Client: The site on this target, a ribosome-associated protein from Cyanobacteriota, has a lone phenylalanine among mostly charged helical residues. The target sequence is: MKVPPEITYRGVDKTDAIEALVNEKIAKLERFCNYVSSCNVAIEKIHDRPKTGSPYRVRIDVTVPPSHEFVAENSSSEGKQYEPLNAAIRDAFEDAITQVRKLTERQQQSDKAKSH

The starting design is an 81-residue minibinder: GPLRELIELLERLRGVIYEPKRRVKRQAWKVEDFIRENRSRFPEELVREAFEVVDIAEVGSKREGYEALDEFIGELERRAQ

The two are predicted to dock like this:
Amino acid sequence: MKVPPEITYRGVDKTDAIEALVNEKIAKLERFCNYVSSCNVAIEKIHDRPKTGSPYRVRIDVTVPPSHEFVAENSSSEGKQYEPLNAAIRDAFEDAITQVRKLTERQQQSDKAKSH
Amino acid sequence: GPLRELIELLERLRGVIYEPKRRVKRQAWKVEDFIRENRSRFPEELVREAFEVVDIAEVGSKREGYEALDEFIGELERRAQ
Repeated sequence: MKVPPEITYRGVDKTDAIEALVNEKIAKLERFCNYVSSCNVAIEKIHDRPKTGSPYRVRIDVTVPPSHEFVAENSSSEGKQYEPLNAAIRDAFEDAITQVRKLTERQQQSDKAKSH
Repeated sequence: GPLRELIELLERLRGVIYEPKRRVKRQAWKVEDFIRENRSRFPEELVREAFEVVDIAEVGSKREGYEALDEFIGELERRAQ
């Protein structure tokens, strides 16, 4: 990635464990799209009405050349048996990866014949 | 050791590869967590290959995932001898 990813925290303490998890997820995103130009992650503790049960909002702003920009966010999930922040991070990055894969699939379909 | 534990986790992922996508993703995340938590105990080339194999298992076809896991597990078993 040409610009180093940025991780910002609002109402959440930065820890080495969270940094390692987020950096691993950014690397995973890059494995699915090696031409991502920027990826900015904002992690926020929610103090008002929680969106369907998560006390955290994780927002990921992704730029993919030539001019695609998209936002990925966690959507609440039912379980919170494990750490709810880790779950929010995973959920937001699954959304980002899904969106990146859809972009690359559209490009592949326009450029290639079917394999059979 | 950590190599044997990685092999066991990959075998579990191979064992669930034909189950619904959500089940496969959960096992894939367990493998990813183990690699991340033990990254310094493996050569970087092995770490990179392991993540790539897990990616294929998670998002590729079931057959591609099974084959990639089977080949990588075989390689790791040879190294563990």

Consultant: That is the target's Phe32, and the binder faces the site with its second and third helices. All the structures and binding effects here are predictions from computer-generated interfaces, not measurements.

Client: Does swapping the binder's Val59 to Trp weaken or strengthen its grip?

Consultant: It is predicted to strengthen it, and this becomes the working design. On helix 3, valine touches the target's Phe32 and Arg101. Tryptophan keeps both, reaches Glu94 and Ile97, and adds a backbone hydrogen bond with Arg101. The broad ring probably covers this patch more fully.

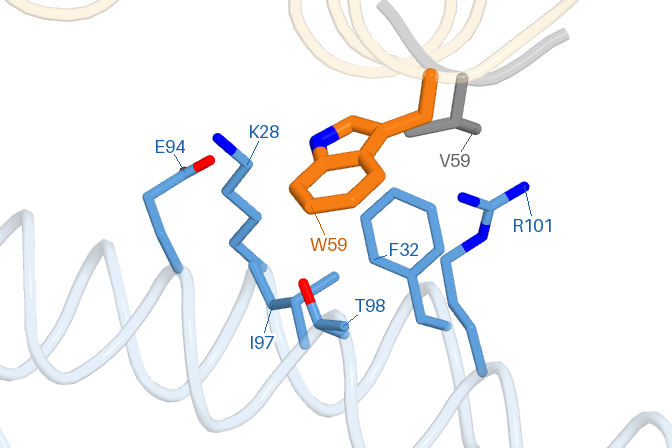
Val59 to Trp, with the old side chain gray, the new one orange, and target residues including Phe32, Ile97 and Arg101 blue. Here and below, any dashes link polar atoms that lie close in one sampled model; only those that persist from model to model count as bonds in the text.

Client: Might a variant with Arg36 to Glu, Phe51 to Leu and Asp55 to Tyr bind more poorly?

Consultant: Yes, far poorer binding is expected. In the working design, Arg36 and Asp55 form salt bridges with the target's Glu24 and Arg31 respectively, while Phe51 rests against both. The variant has no reliable placement. Losing those charge pairs is a plausible cause, but no single swap can be blamed.

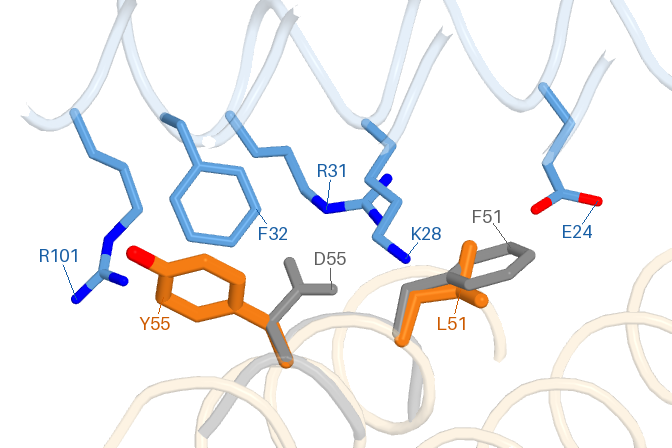
Asp55 to Tyr and Phe51 to Leu, overlaid on the earlier pose near target Glu24, Arg31 and Phe32.

Client: Is Phe51 to Trp a gain or a loss for binding?

Consultant: A large predicted loss. Either ring on helix 3 lies against the target's Glu24 and Arg31, so the contacts don't explain it. The extra bulk may fit poorly.

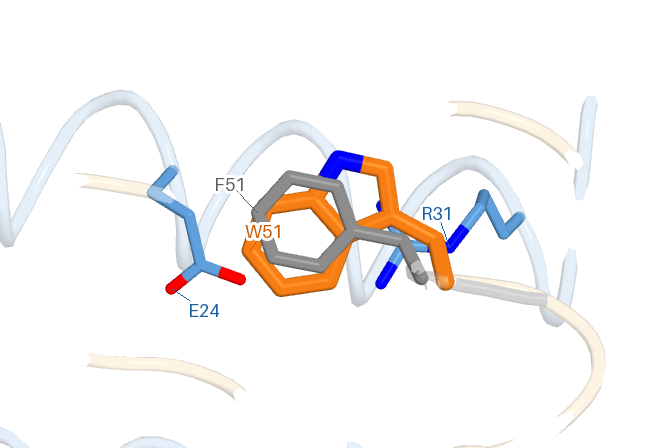
Phe51 to Trp beside target Glu24 and Arg31.

Client: Does Asp55 to Gln loosen or tighten the grip?

Consultant: It should loosen it greatly, by the prediction. Glutamine on helix 3 still touches the target's Phe32, but the salt bridge to Arg31 becomes a hydrogen bond and packing. The binder's Arg36 and Phe51 also lose their packing against target Glu24 and Arg31, respectively. Aspartate may help seat the neighboring contacts.

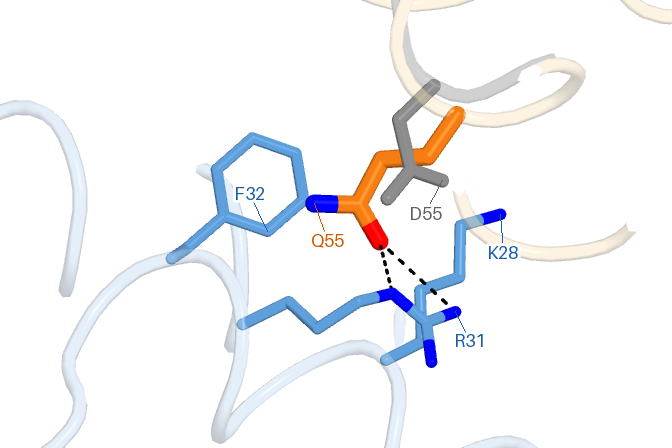
Asp55 to Gln with target Lys28, Arg31 and Phe32.

Client: Would Asp55 to Glu be expected to bind less well?

Consultant: Yes, much weaker binding is predicted, and the model cannot settle on a bound arrangement. Glutamate keeps the charge but adds a carbon, which suggests that pairing with the target's Arg31 beside Phe32 depends on aspartate's short reach as well.

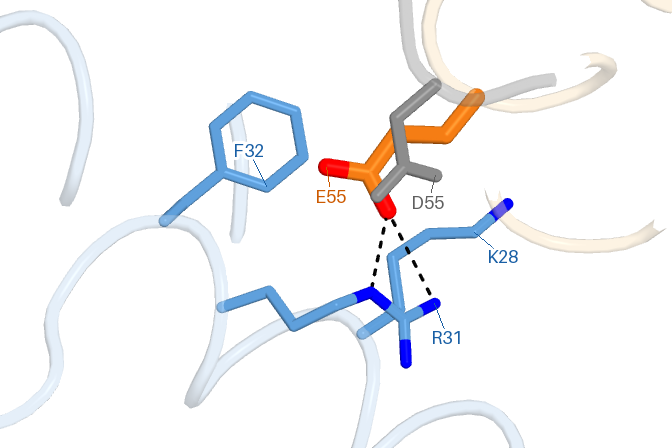
Asp55 to Glu with target Lys28, Arg31 and Phe32.

Client: Do Lys25 to Glu, Glu58 to Lys and Trp59 to His add up to a gain or a loss?

Consultant: A heavy computed loss, with no dependable pose. The binder's Lys25 and Glu58 normally pair with the target's Glu94 and Lys28, so both reversals could create repulsion. Histidine also offers less surface to the patch around target Phe32.

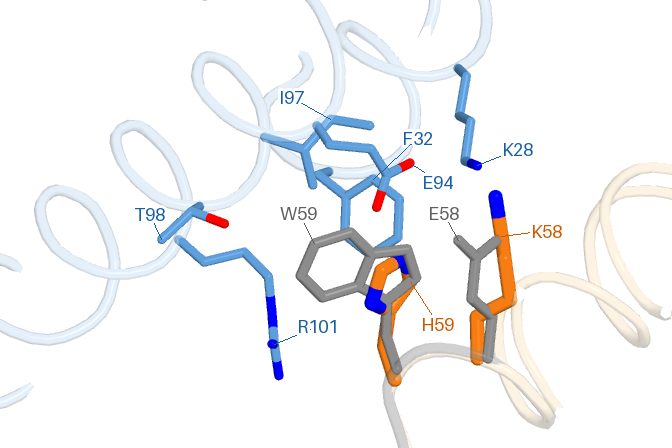
Trp59 to His and Glu58 to Lys, overlaid on the earlier pose near target Lys28, Phe32 and Glu94.

Client: Does Glu58 to Lys alone weaken or strengthen the hold?

Consultant: It sharply weakens the predicted hold, and the binder's placement becomes uncertain. Glu58 on helix 3 bridges to the target's Lys28 while sitting near Glu94. Lysine might suit that acid, but facing Lys28 with another positive charge apparently costs more.

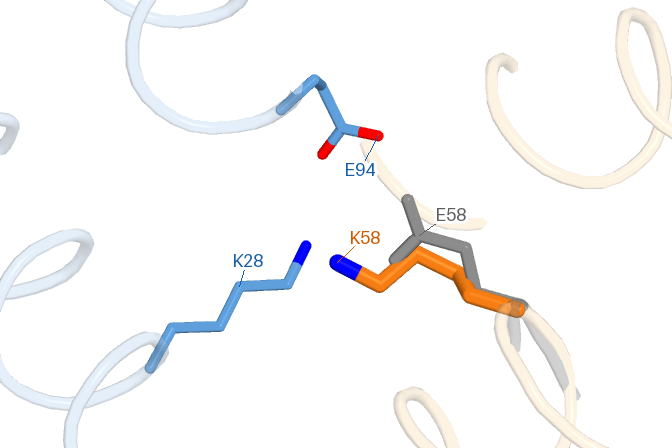
Glu58 to Lys, overlaid on the earlier pose near target Lys28 and Glu94.

Client: Might Glu32 to Asp, Phe51 to Met and Asp55 to Phe together bind more poorly?

Consultant: Yes, far poorer binding is expected, and no convincing complex emerges. Shortening the binder's Glu32 on helix 2 may strain its bridges to the target's Lys25 and Lys28. Methionine replaces a ring lying against target Arg31, and phenylalanine at 55 cannot form a salt bridge with that arginine. Their shares remain unresolved.

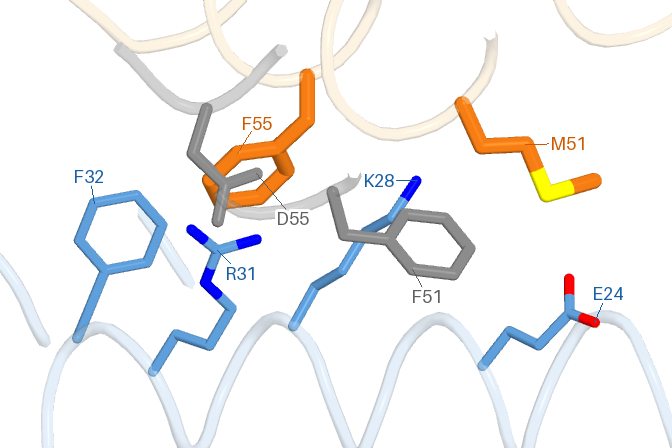
Asp55 to Phe and Phe51 to Met near target Glu24, Arg31 and Phe32.

Client: Is a round of Lys25 to Arg, Phe51 to Leu and Trp59 to Val a gain or a loss?

Consultant: A large loss in the model, leaving no trustworthy contacts to read. Returning to valine presumably gives up tryptophan's wider coverage. The other swaps could also disturb the bridge to target Glu94 and the packing against target Glu24 and Arg31.

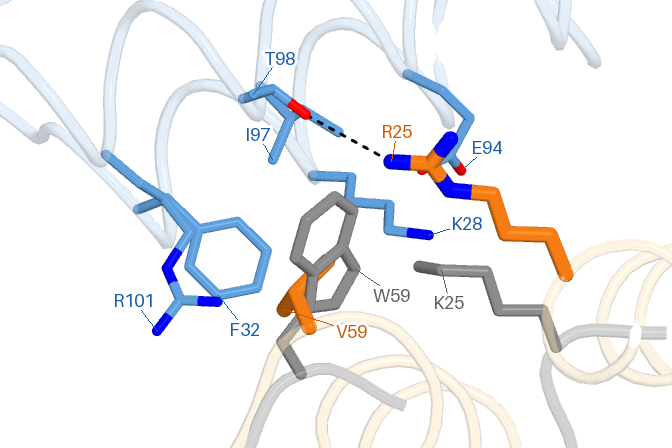
Trp59 to Val and Lys25 to Arg near target Phe32, Glu94 and Arg101.

Client: Do Glu32 to Asp, Asp33 to Glu and Phe51 to Met strengthen or weaken the grip?

Consultant: They are predicted to weaken it severely, with no well-defined docking. The binder's Glu32 normally reaches the target's Lys25 and Lys28, and its Asp33 reaches target Arg90. Both charges survive, so length may matter, although the methionine could also be responsible.

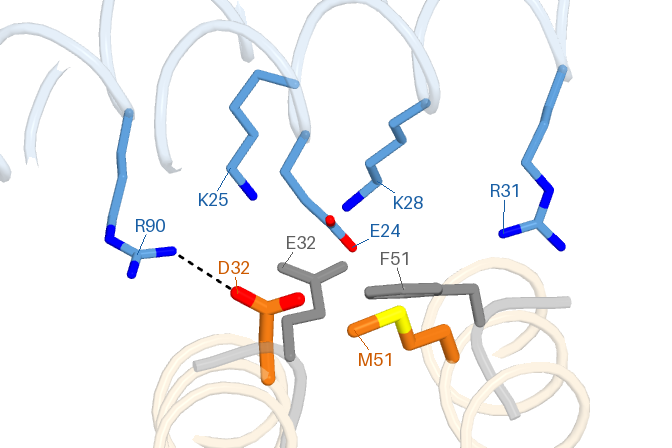
Glu32 to Asp and Phe51 to Met near target Glu24, Lys25, Lys28 and Arg31.

Client: Might Arg22 to Lys, Phe51 to Gln and Glu52 to Arg make binding poorer?

Consultant: No, better binding is expected, and all three join Trp59 in the working design. Gln51 stays against the target's Arg31 but gives up phenylalanine's contact with Glu24, which now lies near the binder's Asp33. Positions 22 and 52 make no consistent target contact before or after. A polar residue may suit the charged surroundings of 51, but the swaps aren't isolated.

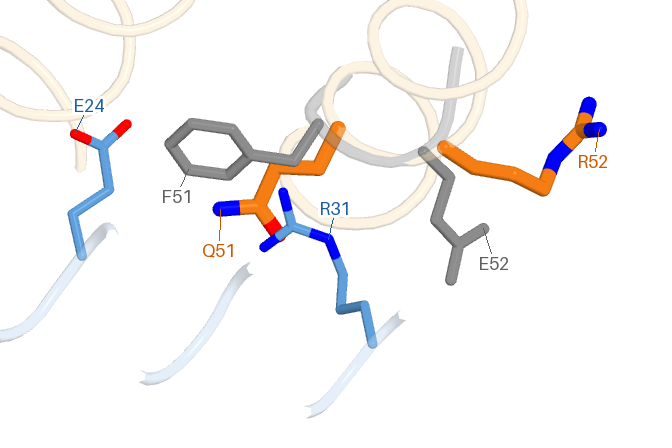
Phe51 to Gln and Glu52 to Arg with target Glu24 and Arg31.

Client: Are Gly1 to Ser, Lys25 to Arg and Phe72 to Tyr a gain or a loss?

Consultant: Seemingly neither; the prediction is a wash, so they aren't kept. Arginine on helix 2 preserves lysine's packing and salt bridge with the target's Glu94, though the binder's Trp29 loses contact with that residue. Position 1, in a loop, and position 72, on helix 4, have no lasting target contact.

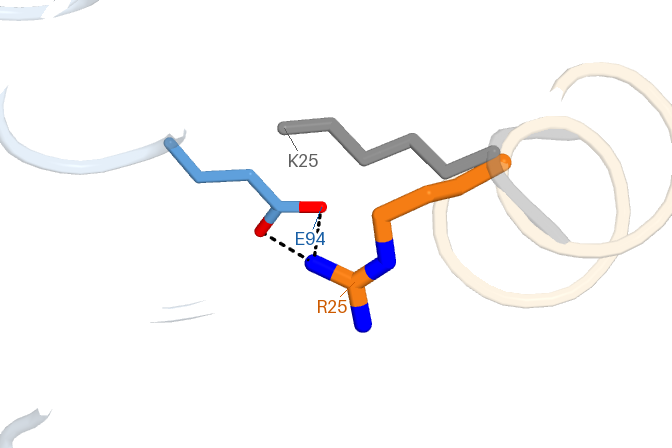
Binder Lys25 to Arg beside target Glu94.

Client: Do Arg41 to Glu, Val54 to Leu and Phe72 to Tyr weaken or strengthen the grip?

Consultant: They strengthen the modelled grip, and all enter the working design. These positions, on helices 2, 3 and 4, make no persistent target contact in either form, so contacts don't explain the gain. An indirect effect through charge or helix packing is possible.

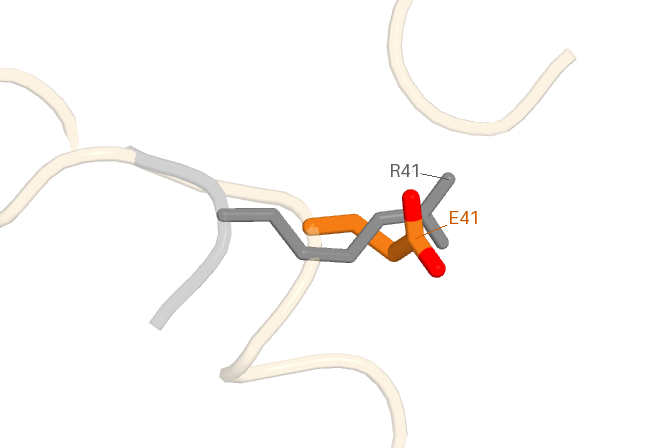
Arg41 to Glu, with no target residue close enough to be drawn.

Client: Would Trp29 to Tyr, Gln51 to Glu and Trp59 to Phe be expected to bind more poorly?

Consultant: Yes, poorer binding is expected. Tyr29 on helix 2 stays against the target's Arg90 but trades packing on Glu94 for a hydrogen bond. Glu51 gains a salt bridge to target Arg31. Phe59 keeps most of tryptophan's contacts but misses target Thr98, which Trp59 reaches in the working design. The lost ring surface may outweigh the new polar bonds.

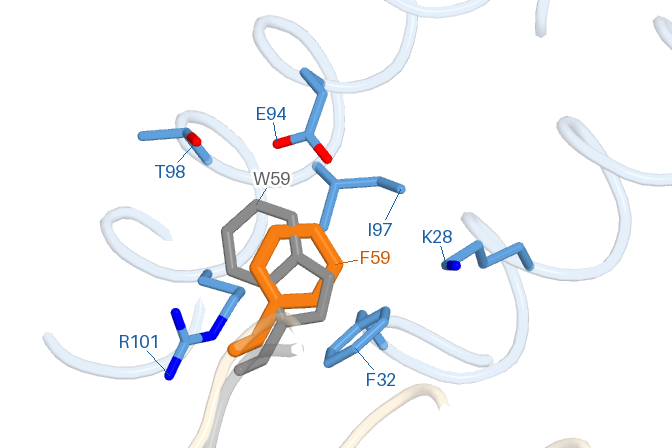
Trp59 to Phe near target Phe32, Ile97, Thr98 and Arg101.

Client: Is Glu58 to Gln a gain or a loss, in your view?

Consultant: Neither; predicted binding is about the same, and Glu58 stays. The salt bridge to the target's Lys28 becomes a hydrogen bond, while the like-charge encounter with target Glu94 disappears. Those effects may cancel. Set beside the lysine variant, this suggests that a neutral partner for Lys28 is acceptable and a positive one is not.

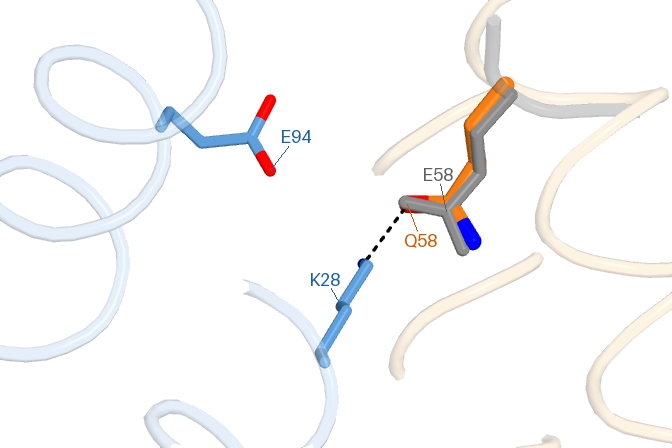
Glu58 to Gln with target Lys28 and Glu94.

Client: Do Glu32 to Ser, Asp33 to Asn and Glu58 to Asp tighten or loosen the hold?

Consultant: They are predicted to loosen it greatly, and the binder finds no clear seat. The first two remove the charges that pair with the target's Lys25, Lys28 and Arg90, and the third shortens another partner of Lys28. Together they probably undo too much of that network.

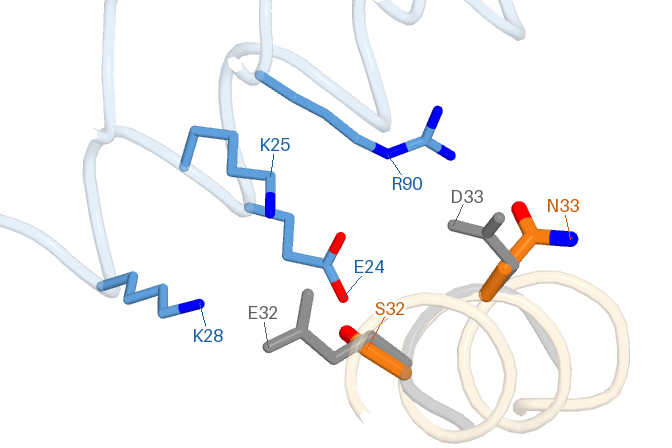
Glu32 to Ser and Asp33 to Asn, overlaid on the earlier pose near target Lys25, Lys28 and Arg90.

Client: Might Lys22 to Arg, Glu32 to Gln and Asp55 to Glu bind less well?

Consultant: Yes, much poorer binding is expected, without a credible pose. In the working design, Lys22 now bridges to Glu78 in a target loop. Arginine keeps that charge, whereas Gln32 loses the one facing the target's lysines. Asp55 to Glu is very damaging alone in an earlier round, so it could suffice here.

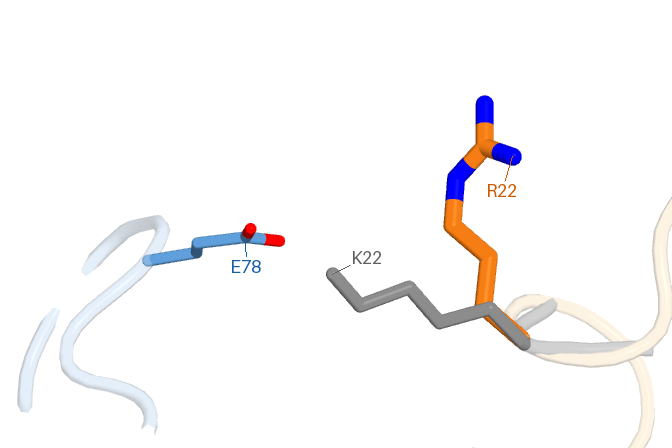
Lys22 to Arg, overlaid on the earlier pose near target Glu78.

Client: Is Arg36 to Glu by itself a gain or a loss?

Consultant: A large predicted loss. Arginine on helix 2 lies along the target's Ala20, Leu21 and Glu24, forming a salt bridge with the last. Glutamate touches only Glu24, placing acid against acid. Repulsion and lost packing probably both contribute.

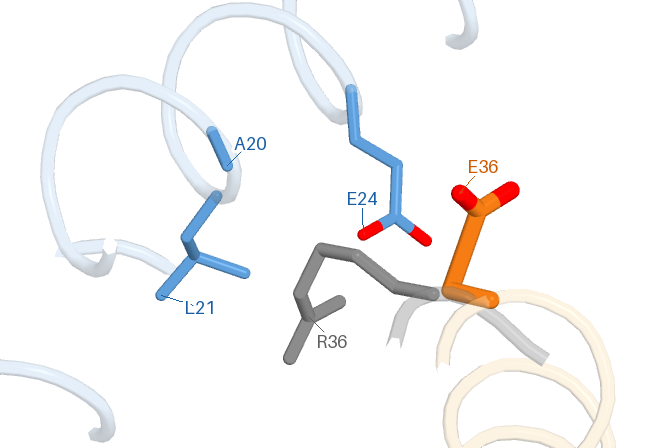
Arg36 to Glu with target Ala20, Leu21 and Glu24.

Client: Which design comes out best overall?

Consultant: The one carrying Arg22 to Lys, Arg41 to Glu, Phe51 to Gln, Glu52 to Arg, Val54 to Leu, Val59 to Trp and Phe72 to Tyr. It is predicted to bind far better than the start, with a confidently modelled interface. Its sequence is: GPLRELIELLERLRGVIYEPKKRVKRQAWKVEDFIRENRSEFPEELVREAQRVLDIAEWGSKREGYEALDEYIGELERRAQ

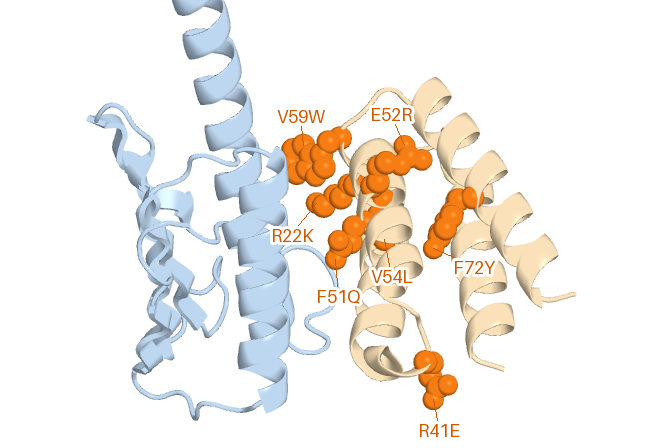
The whole final complex, with the target pale blue, the binder pale orange, and side chains that differ from the start as orange spheres.

Client: What does this target want from a binder?

Consultant: On helix 3, the predictions favor tryptophan at 59, covering the target's Phe32, Glu94, Ile97, Thr98 and Arg101, and a short acid, aspartate, at 55 for target Arg31. Position 58 can offer glutamate or glutamine to target Lys28. Glutamine suits 51, though its support comes from a combined round.

On helix 2, they favor arginine at 36 against the target's Ala20, Leu21 and Glu24. The best design also keeps acids at 32 and 33 for the target's Lys25, Lys28 and Arg90, tryptophan at 29 across target Arg90 and Glu94, and lysines at 22 and 25 for target Glu78 and Glu94. None of those five positions is varied alone, so their requirements are less certain.

The predictions argue against reversing the charge at 36 or 58, lengthening Asp55 even with its charge intact, enlarging 51 to tryptophan, or shrinking Trp59.